The starting design is a 76-residue minibinder that lays its single strand along a strand of the target, an OsmC-like protein, and rests its two helices against a neighbouring target helix.

Target: MRMQIAYDGGCRFTAACRSHTITIDQPLDNGGEDSGMTPPELMAASLAGCIAHYVARYCTQAGIDTTGLAVGCDWQVMDDPKRIGSFTVEVELPELPANRRKAVERVANQCLIHATLMHPPLMNVIVK

Starting binder: QHGRIRINIYFIPESYITTAEQAAIASLKQQIAATLERISALEGAGDEAGVEEQDSILSDLRARLDRVQKEAFERQ

Predicted structure:
Amino acid sequence: MRMQIAYDGGCRFTAACRSHTITIDQPLDNGGEDSGMTPPELMAASLAGCIAHYVARYCTQAGIDTTGLAVGCDWQVMDDPKRIGSFTVEVELPELPANRRKAVERVANQCLIHATLMHPPLMNVIVK
Amino acid sequence: QHGRIRINIYFIPESYITTAEQAAIASLKQQIAATLERISALEGAGDEAGVEEQDSILSDLRARLDRVQKEAFERQ
């Protein structure tokens, strides 16, 4: 699988994959034109979107009403080294019956992006 | 509230994790993986009561893992 990133000038990039494109930029206060999400925002969107996809698919298959389904994602940047140190994902599913909560929670924890973060690669590019 | 699910993911450099914490995290992750395998088998067999029992165990294991990781994260 391949994604292409084209430089558009300033802080702006076009990412293309299959027949779809998105704009990557920075906010005005960080030297950009605010024409698209930042890389950290796209990482949060990927994680939250993946969780939302798995939850919605399961609920549809299980006959759980998805009315009001919403997913939010907060992240915290840490120093030493500068990195994302945490994500907090909150799934709101107002019509979720109490006896179905644990199954939905299991499915939310099984998404591809969540699994990728839980099984990080071995690092062999930088000495220790 | 039954309709709200929270998932926390922590990125903690190994140098901030004690040996005891590393062992606890590894043990909890192994138990979670085993529980997920049991759930998959029970689903294949159509054993809904068995799945429900294992989902309760899984929920507890994930809460315990979150507590260990959160405490280690907060020491950073």
């Amino acid at each position: 699988m391949r994604m292409q990133i084209a430089y558009d000038g300033g802080c702006r990039f076009t990412a293309a994959c299959r027949s779809h494109t998105i704009t990557i930029d920075q906010p005005l206060d960080n030297g950009g034109e605010d024409s698209g999400m930042t890389p950290p925002e796209l990482m949060a969107a990927s994680l939250a979107g993946c969780i939302a996809h798995y939850v919605a698919r399961y609920c549809t298959q299980a006959g759980i009403d998805t009315t009001g389904l919403a997913v939010g994602c907060d992240w915290q940047v840490m120093d030493d080294p500068k990195r994302i140190g945490s994500f907090t994902v909150e799934v709101e599913l107002p019509e979720l019956p109490a006896n179905r909560r644990k199954a939905v929670e299991r499915v939310a924890n099984q998404c591809l992006i969540h699994a990728t973060l839980m099984h990080p690669p071995l690092m062999n590019v930088i000495v220790k | 509230q039954h309709g709200r699910i929270r998932i926390n993911i922590y990125f903690i450099p190994e140098s901030y994790i004690t040996t005891a914490e590393q062992a606890a995290i590894a043990s909890l992750k192994q138990q979670i993986a085993a529980t997920l395998e049991r759930i998959s088998a029970l689903e294949g067999a159509g054993d809904e009561a068995g799945v429900e029992e294992q989902d309760s165990i899984l929920s507890d294991l994930r809460a315990r893992l979150d507590r260990v990781q959160k405490e280690a994260f907060e020491r950073q």

Binder I5, I7, I9 and F11 pair through their backbones with target V91, V89, F87 and G85, their side chains covering a largely hydrophobic surface. From the binder's helices, E43 and D55 form salt bridges with target R106. All structures and binding effects here, however plausible, are computed rather than measured.

## Variant 1

Consider R6L, I7A, I39W and D55W, which together are predicted to worsen binding greatly. No reliable pose emerges, so the cause is inferred: alanine cannot fill binder I7's space against target I51, A108 and N109, and the charges that paired with target E90 and R106 are gone.

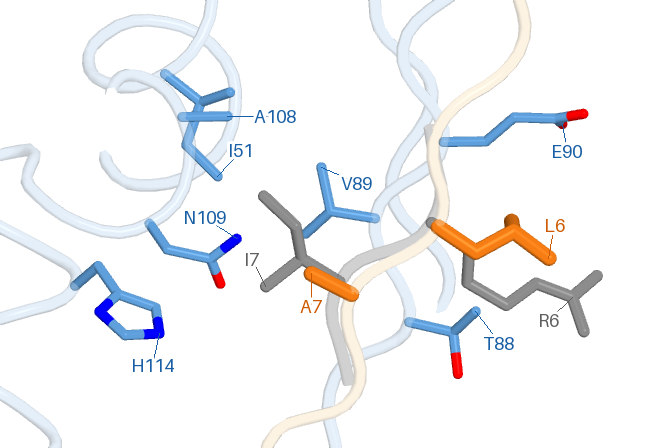
I7A and R6L near target I51, E90 and A108, with old side chains gray, new ones orange and target residues blue. In every panel, a dashed line is a polar contact in that particular model; the text follows the consensus of the predictions, so the two can differ.

## Variant 2

Compared with the parent sequence, G3V, Y10H, E43T and Q76W produce much looser predicted binding. Binder V3 adds packing against target L96, but T43 loses the salt bridge to target R106, and W76 the hydrogen bond to target R83. Those polar losses may outweigh the added packing.

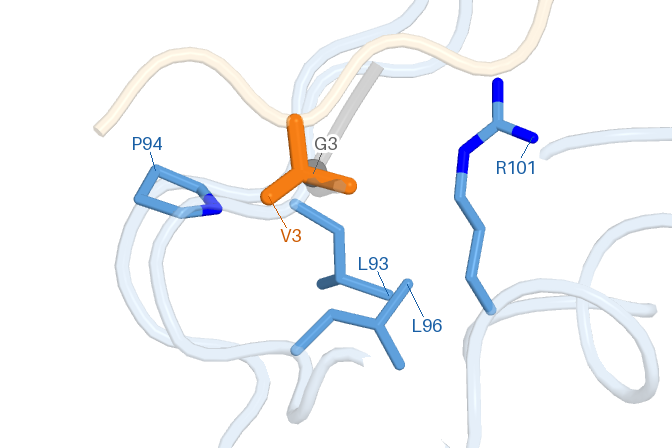
G3V beside target L93, L96 and R101.

## Variant 3

The set A20E, V51T, S56D and E71T is modelled as binding-neutral. Binder D56 turns a hydrogen bond with target K102 into a salt bridge, without evident net benefit. The other positions make little or no contact.

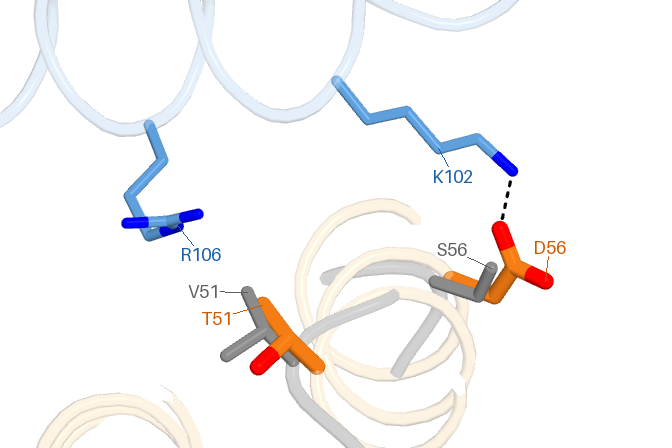
S56D and V51T with target K102 and R106.

## Variant 4

Take G3M, N8I, I39W and R62Q, which are expected to weaken binding severely. The binder cannot be placed with confidence. Isoleucine cannot reproduce binder N8's side-chain hydrogen bond to target T88, and tryptophan may crowd target R106, but neither effect is isolated.

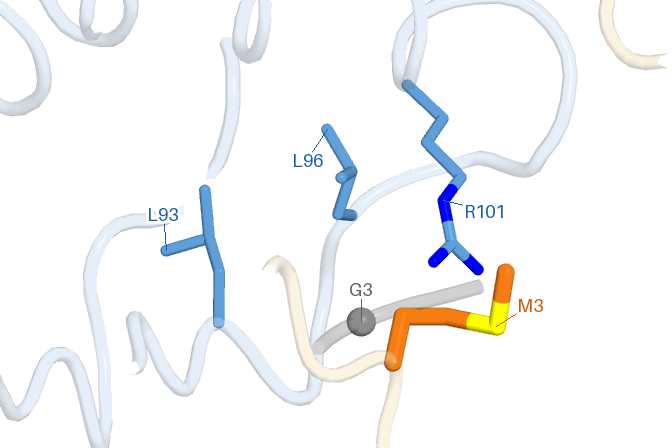
G3M near target L93, L96 and R101.

## Variant 5

R4H alone gives predicted binding equivalent to the parent sequence's. Histidine trades the salt bridge with target E92 for a hydrogen bond and lies against target E90 and E92, apparently an even exchange. The starting design remains the parent.

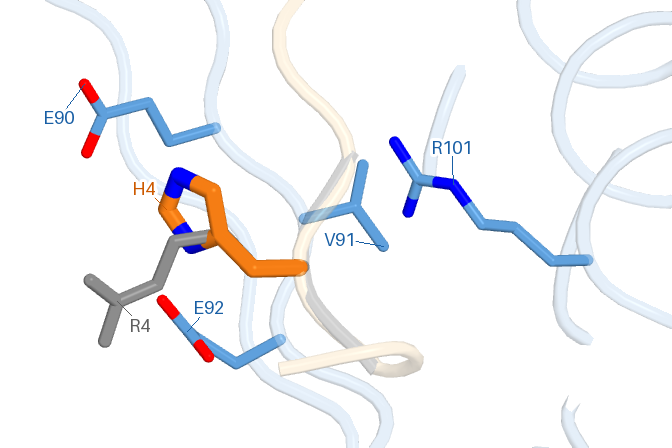
R4H beside target E90, E92 and R101.

## Variant 6

Together, H2D, R4D, I7Q and F11Y are a large predicted loss for binding, leaving no dependable pose. Plausibly, binder D4 is repelled by target E92, while polar Q7 suits the hydrophobic site at target I51 and A108 poorly.

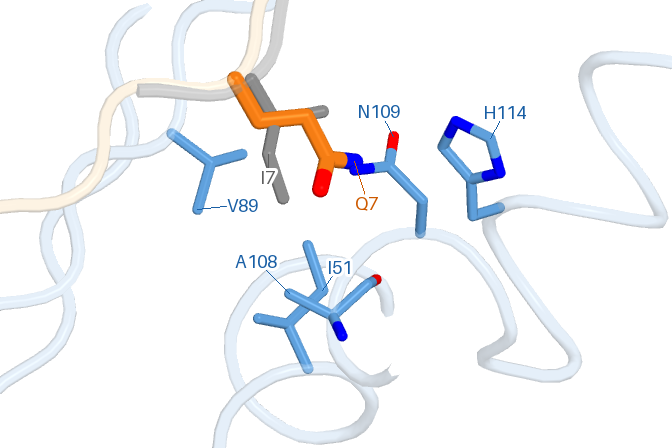
I7Q among target I51, V89, A108 and N109.

## Variant 7

Consider I5V, which is predicted to improve binding. Valine keeps the backbone pairing with target V91, and its packing shifts from target V104 to R101. Binder S59 now touches target K102 and hydrogen-bonds to target E105, so the smaller side chain may let the helix settle differently in this background. This becomes the parent sequence.

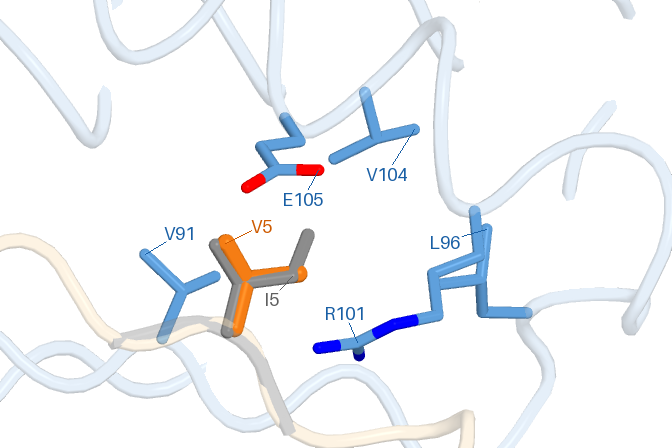
I5V with target V91, R101, V104 and E105.

## Variant 8

Against the new parent, V5F, I9A, E43K and F73I produce far looser computed binding, and the pose is uncertain. Alanine probably gives up binder I9's packing against target L47, H114 and M118, while K43 puts a positive charge where an acid paired with target R106.

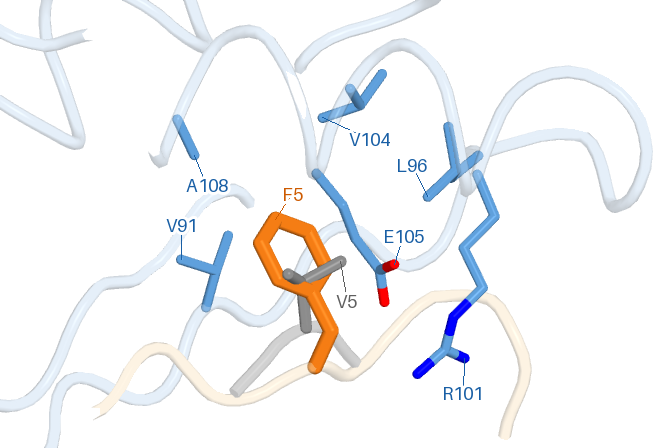
V5F near target V91, R101, V104 and E105.

## Variant 9

F11Q, I39Y, S59K and F73S amount to a heavy loss in predicted binding, with no trustworthy placement. In the parent, binder F11 covers target G85, F87 and L117, and binder F73 lies over target M78, G85 and S86. Exchanging both rings for polar groups likely loosens this end.

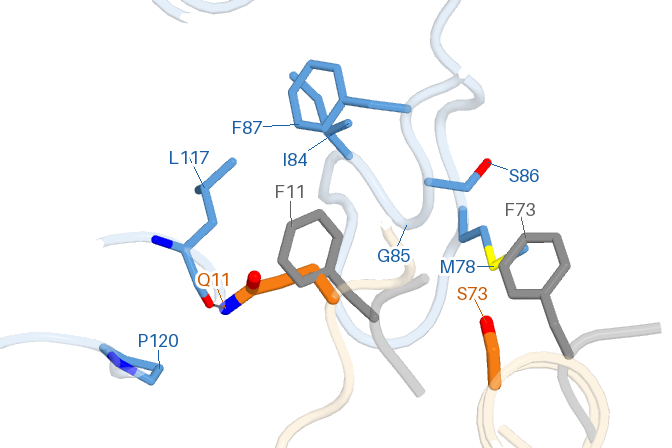
F11Q and F73S near target M78, G85, F87 and L117.

## Variant 10

Take V5P, I7K, I9V and I39R, which are expected to worsen binding sharply. The pose is unresolved, but chemistry offers suspects. Proline lacks the amide hydrogen used in strand pairing, lysine brings charge into a hydrophobic site, and arginine may repel target R106.

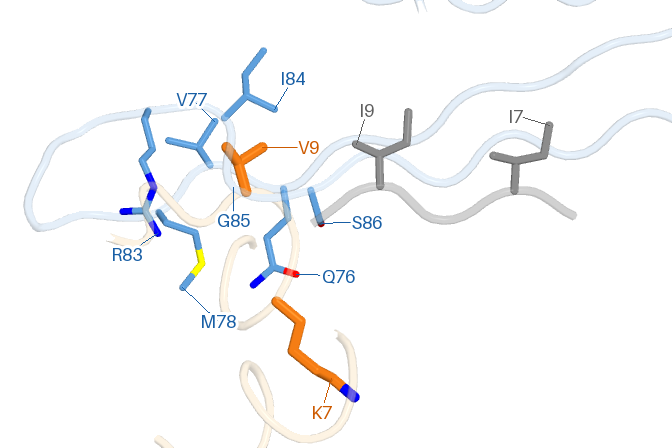
I7K and I9V, with the variant laid onto the earlier design's pose and target M78, R83 and G85 drawn.

## Variant 11

Relative to the parent sequence, V5I, S56D, Q69L and K70R give much looser predicted binding. Binder I5 returns to target V104 and D56 pairs with target K102, while L69 and R70 make no lasting contact. Hydrogen bonds from binder F11 to target R83 and binder S59 to target E105 disappear, but these modest shifts hardly explain so large a drop.

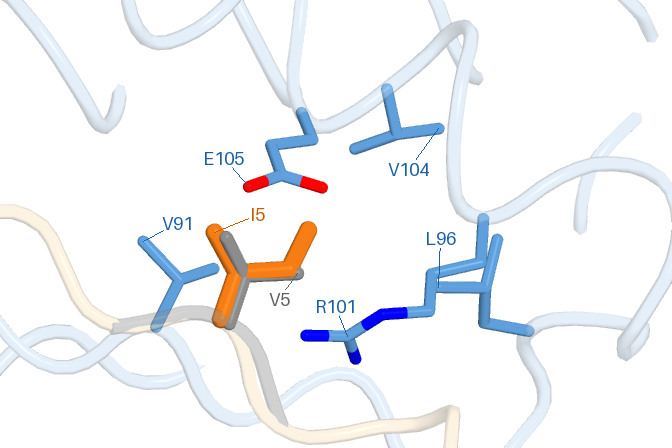
V5I beside target R101, V104 and E105.

## Variant 12

E43W is a predicted loss for binding. The salt bridge to target R106 goes, and tryptophan finds no stable contact in return. Binder F11 also loses its backbone hydrogen bond to target R83. This single replacement suggests that the acid contributes something bulk cannot supply.

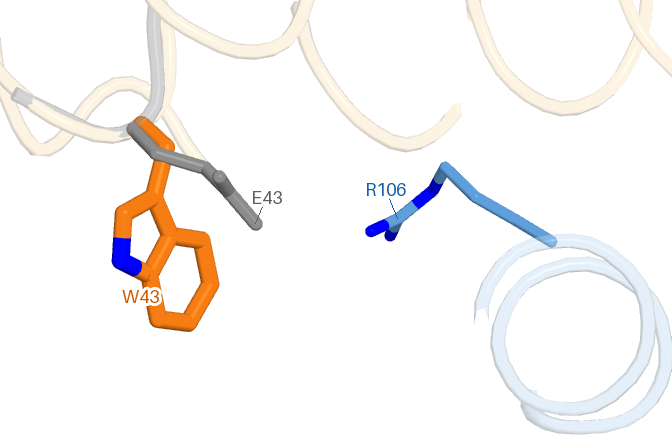
E43W with target R106.

## Variant 13

Consider R4H, A33E, L36E and S40N, which together are predicted to improve binding. Binder H4 again hydrogen-bonds to target E92, position 36 leaves target R106 and only grazes target Q110, and binder E33 and N40 have no consistent partners. R4H alone was neutral earlier, and the contacts leave the gain unexplained. All four replacements carry forward.

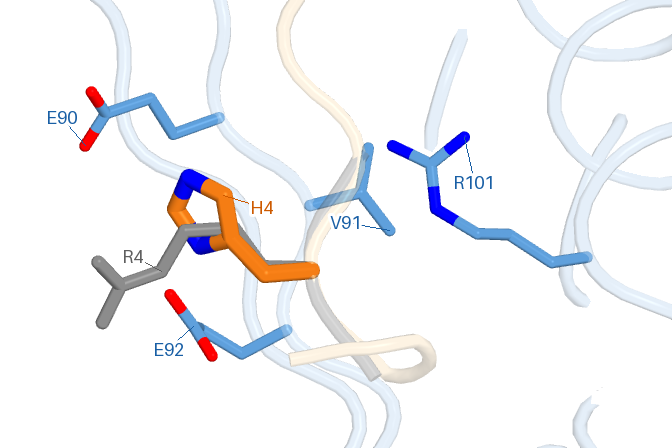
R4H with target E90, V91, E92 and R101.

## Variant 14

D55H, compared with this parent sequence, produces far looser modelled binding. Histidine still touches target K102 but loses both the packing and the salt bridge with target R106. Binder S59 also releases target K102, and binder R62 loses a hydrogen bond to target N109, suggesting that the aspartate holds the second helix in position.

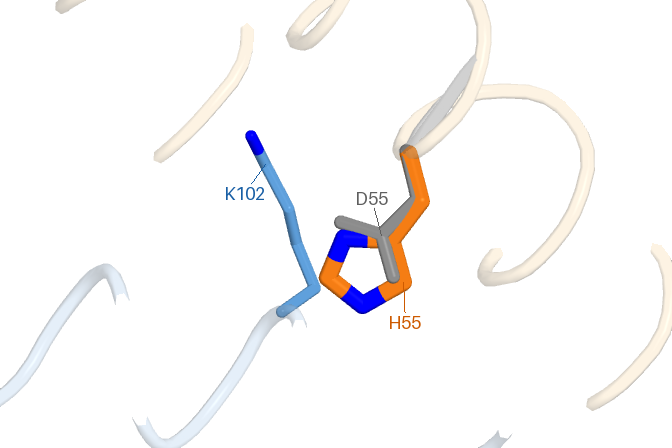
D55H beside target K102, with the old binder laid onto the new pose.

## Variant 15

The combination K29E, E33A, E53R and L58V is predicted to be binding-neutral, and is not kept. The shorter binder V58 no longer reaches target R106, while the other replaced positions stay out of contact. That leucine's packing seems dispensable here.

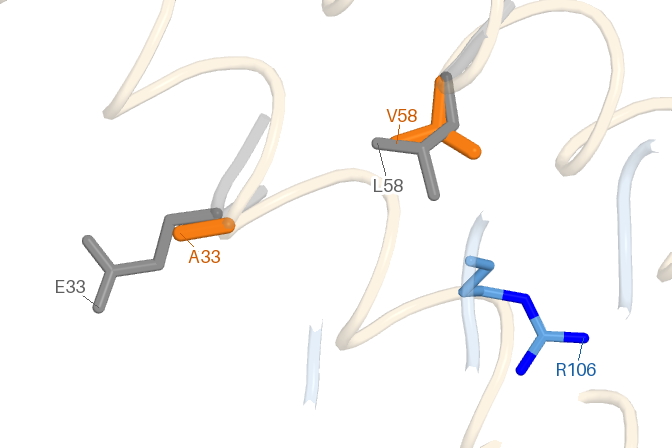
L58V and E33A with target R106.

## Variant 16

Take V5I, S15K, I39A and V51T, which are expected to strengthen binding. Binder K15 gains a salt bridge to target D80, which binder Y16 now also hydrogen-bonds, and binder E33 reaches target H119. Binder I5 spans target R101, V104 and E105, A39 still meets target R106, and T51 stays marginal. The new loop contacts are a plausible cause, although no replacement is isolated. All four are kept.

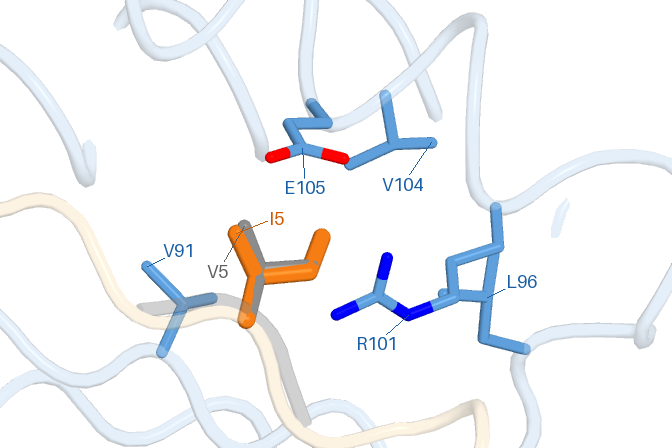
V5I among target V91, R101, V104 and E105.

## The resulting design

Variant 16 is the best overall, with a confidently modelled interface and far better predicted binding than the start. It carries R4H, S15K, A33E, L36E, I39A, S40N and V51T, with position 5 back at isoleucine.

Final binder: QHGHIRINIYFIPEKYITTAEQAAIASLKQQIEATEERANALEGAGDEAGTEEQDSILSDLRARLDRVQKEAFERQ

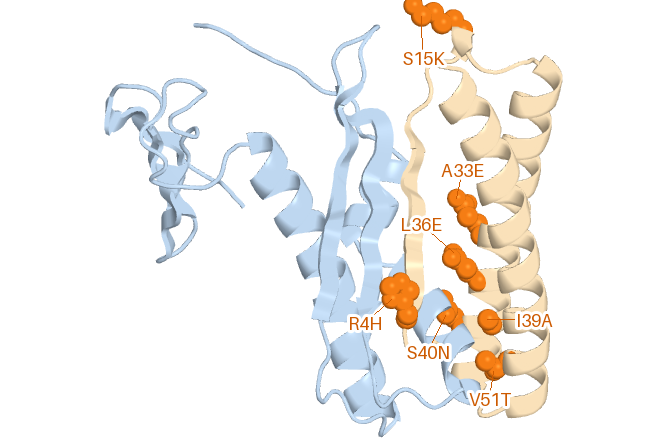
The whole final complex, target pale blue and binder pale orange, with side chains that differ from the start as orange spheres.

The predictions favor a binder strand paired along target G85 to V91, with hydrophobic side chains at alternating positions: isoleucine or valine at 5, depending on background, isoleucine at 7 and 9, and phenylalanine at 11, supported by binder F73. The evidence for 7, 9, 11 and 73 comes only from contacts and combined replacements.

On the binder's helices, they favor acids at 55 and 43 facing target R106, both supported by single replacements. Position 39 can be as small as alanine, and position 4 accepts arginine or histidine beside target E92. Lysine at binder 15, facing target D80, belongs to the best combination, as do polar residues at 33, 36 and 40 near target H119, Q110 and R106.

The changes to avoid, on these predictions, are removing either acid that pairs with target R106 and, less certainly, putting proline in the binder strand, small or polar residues at 7, polar groups in place of the rings at 11 and 73, or bulky or positive side chains at 39.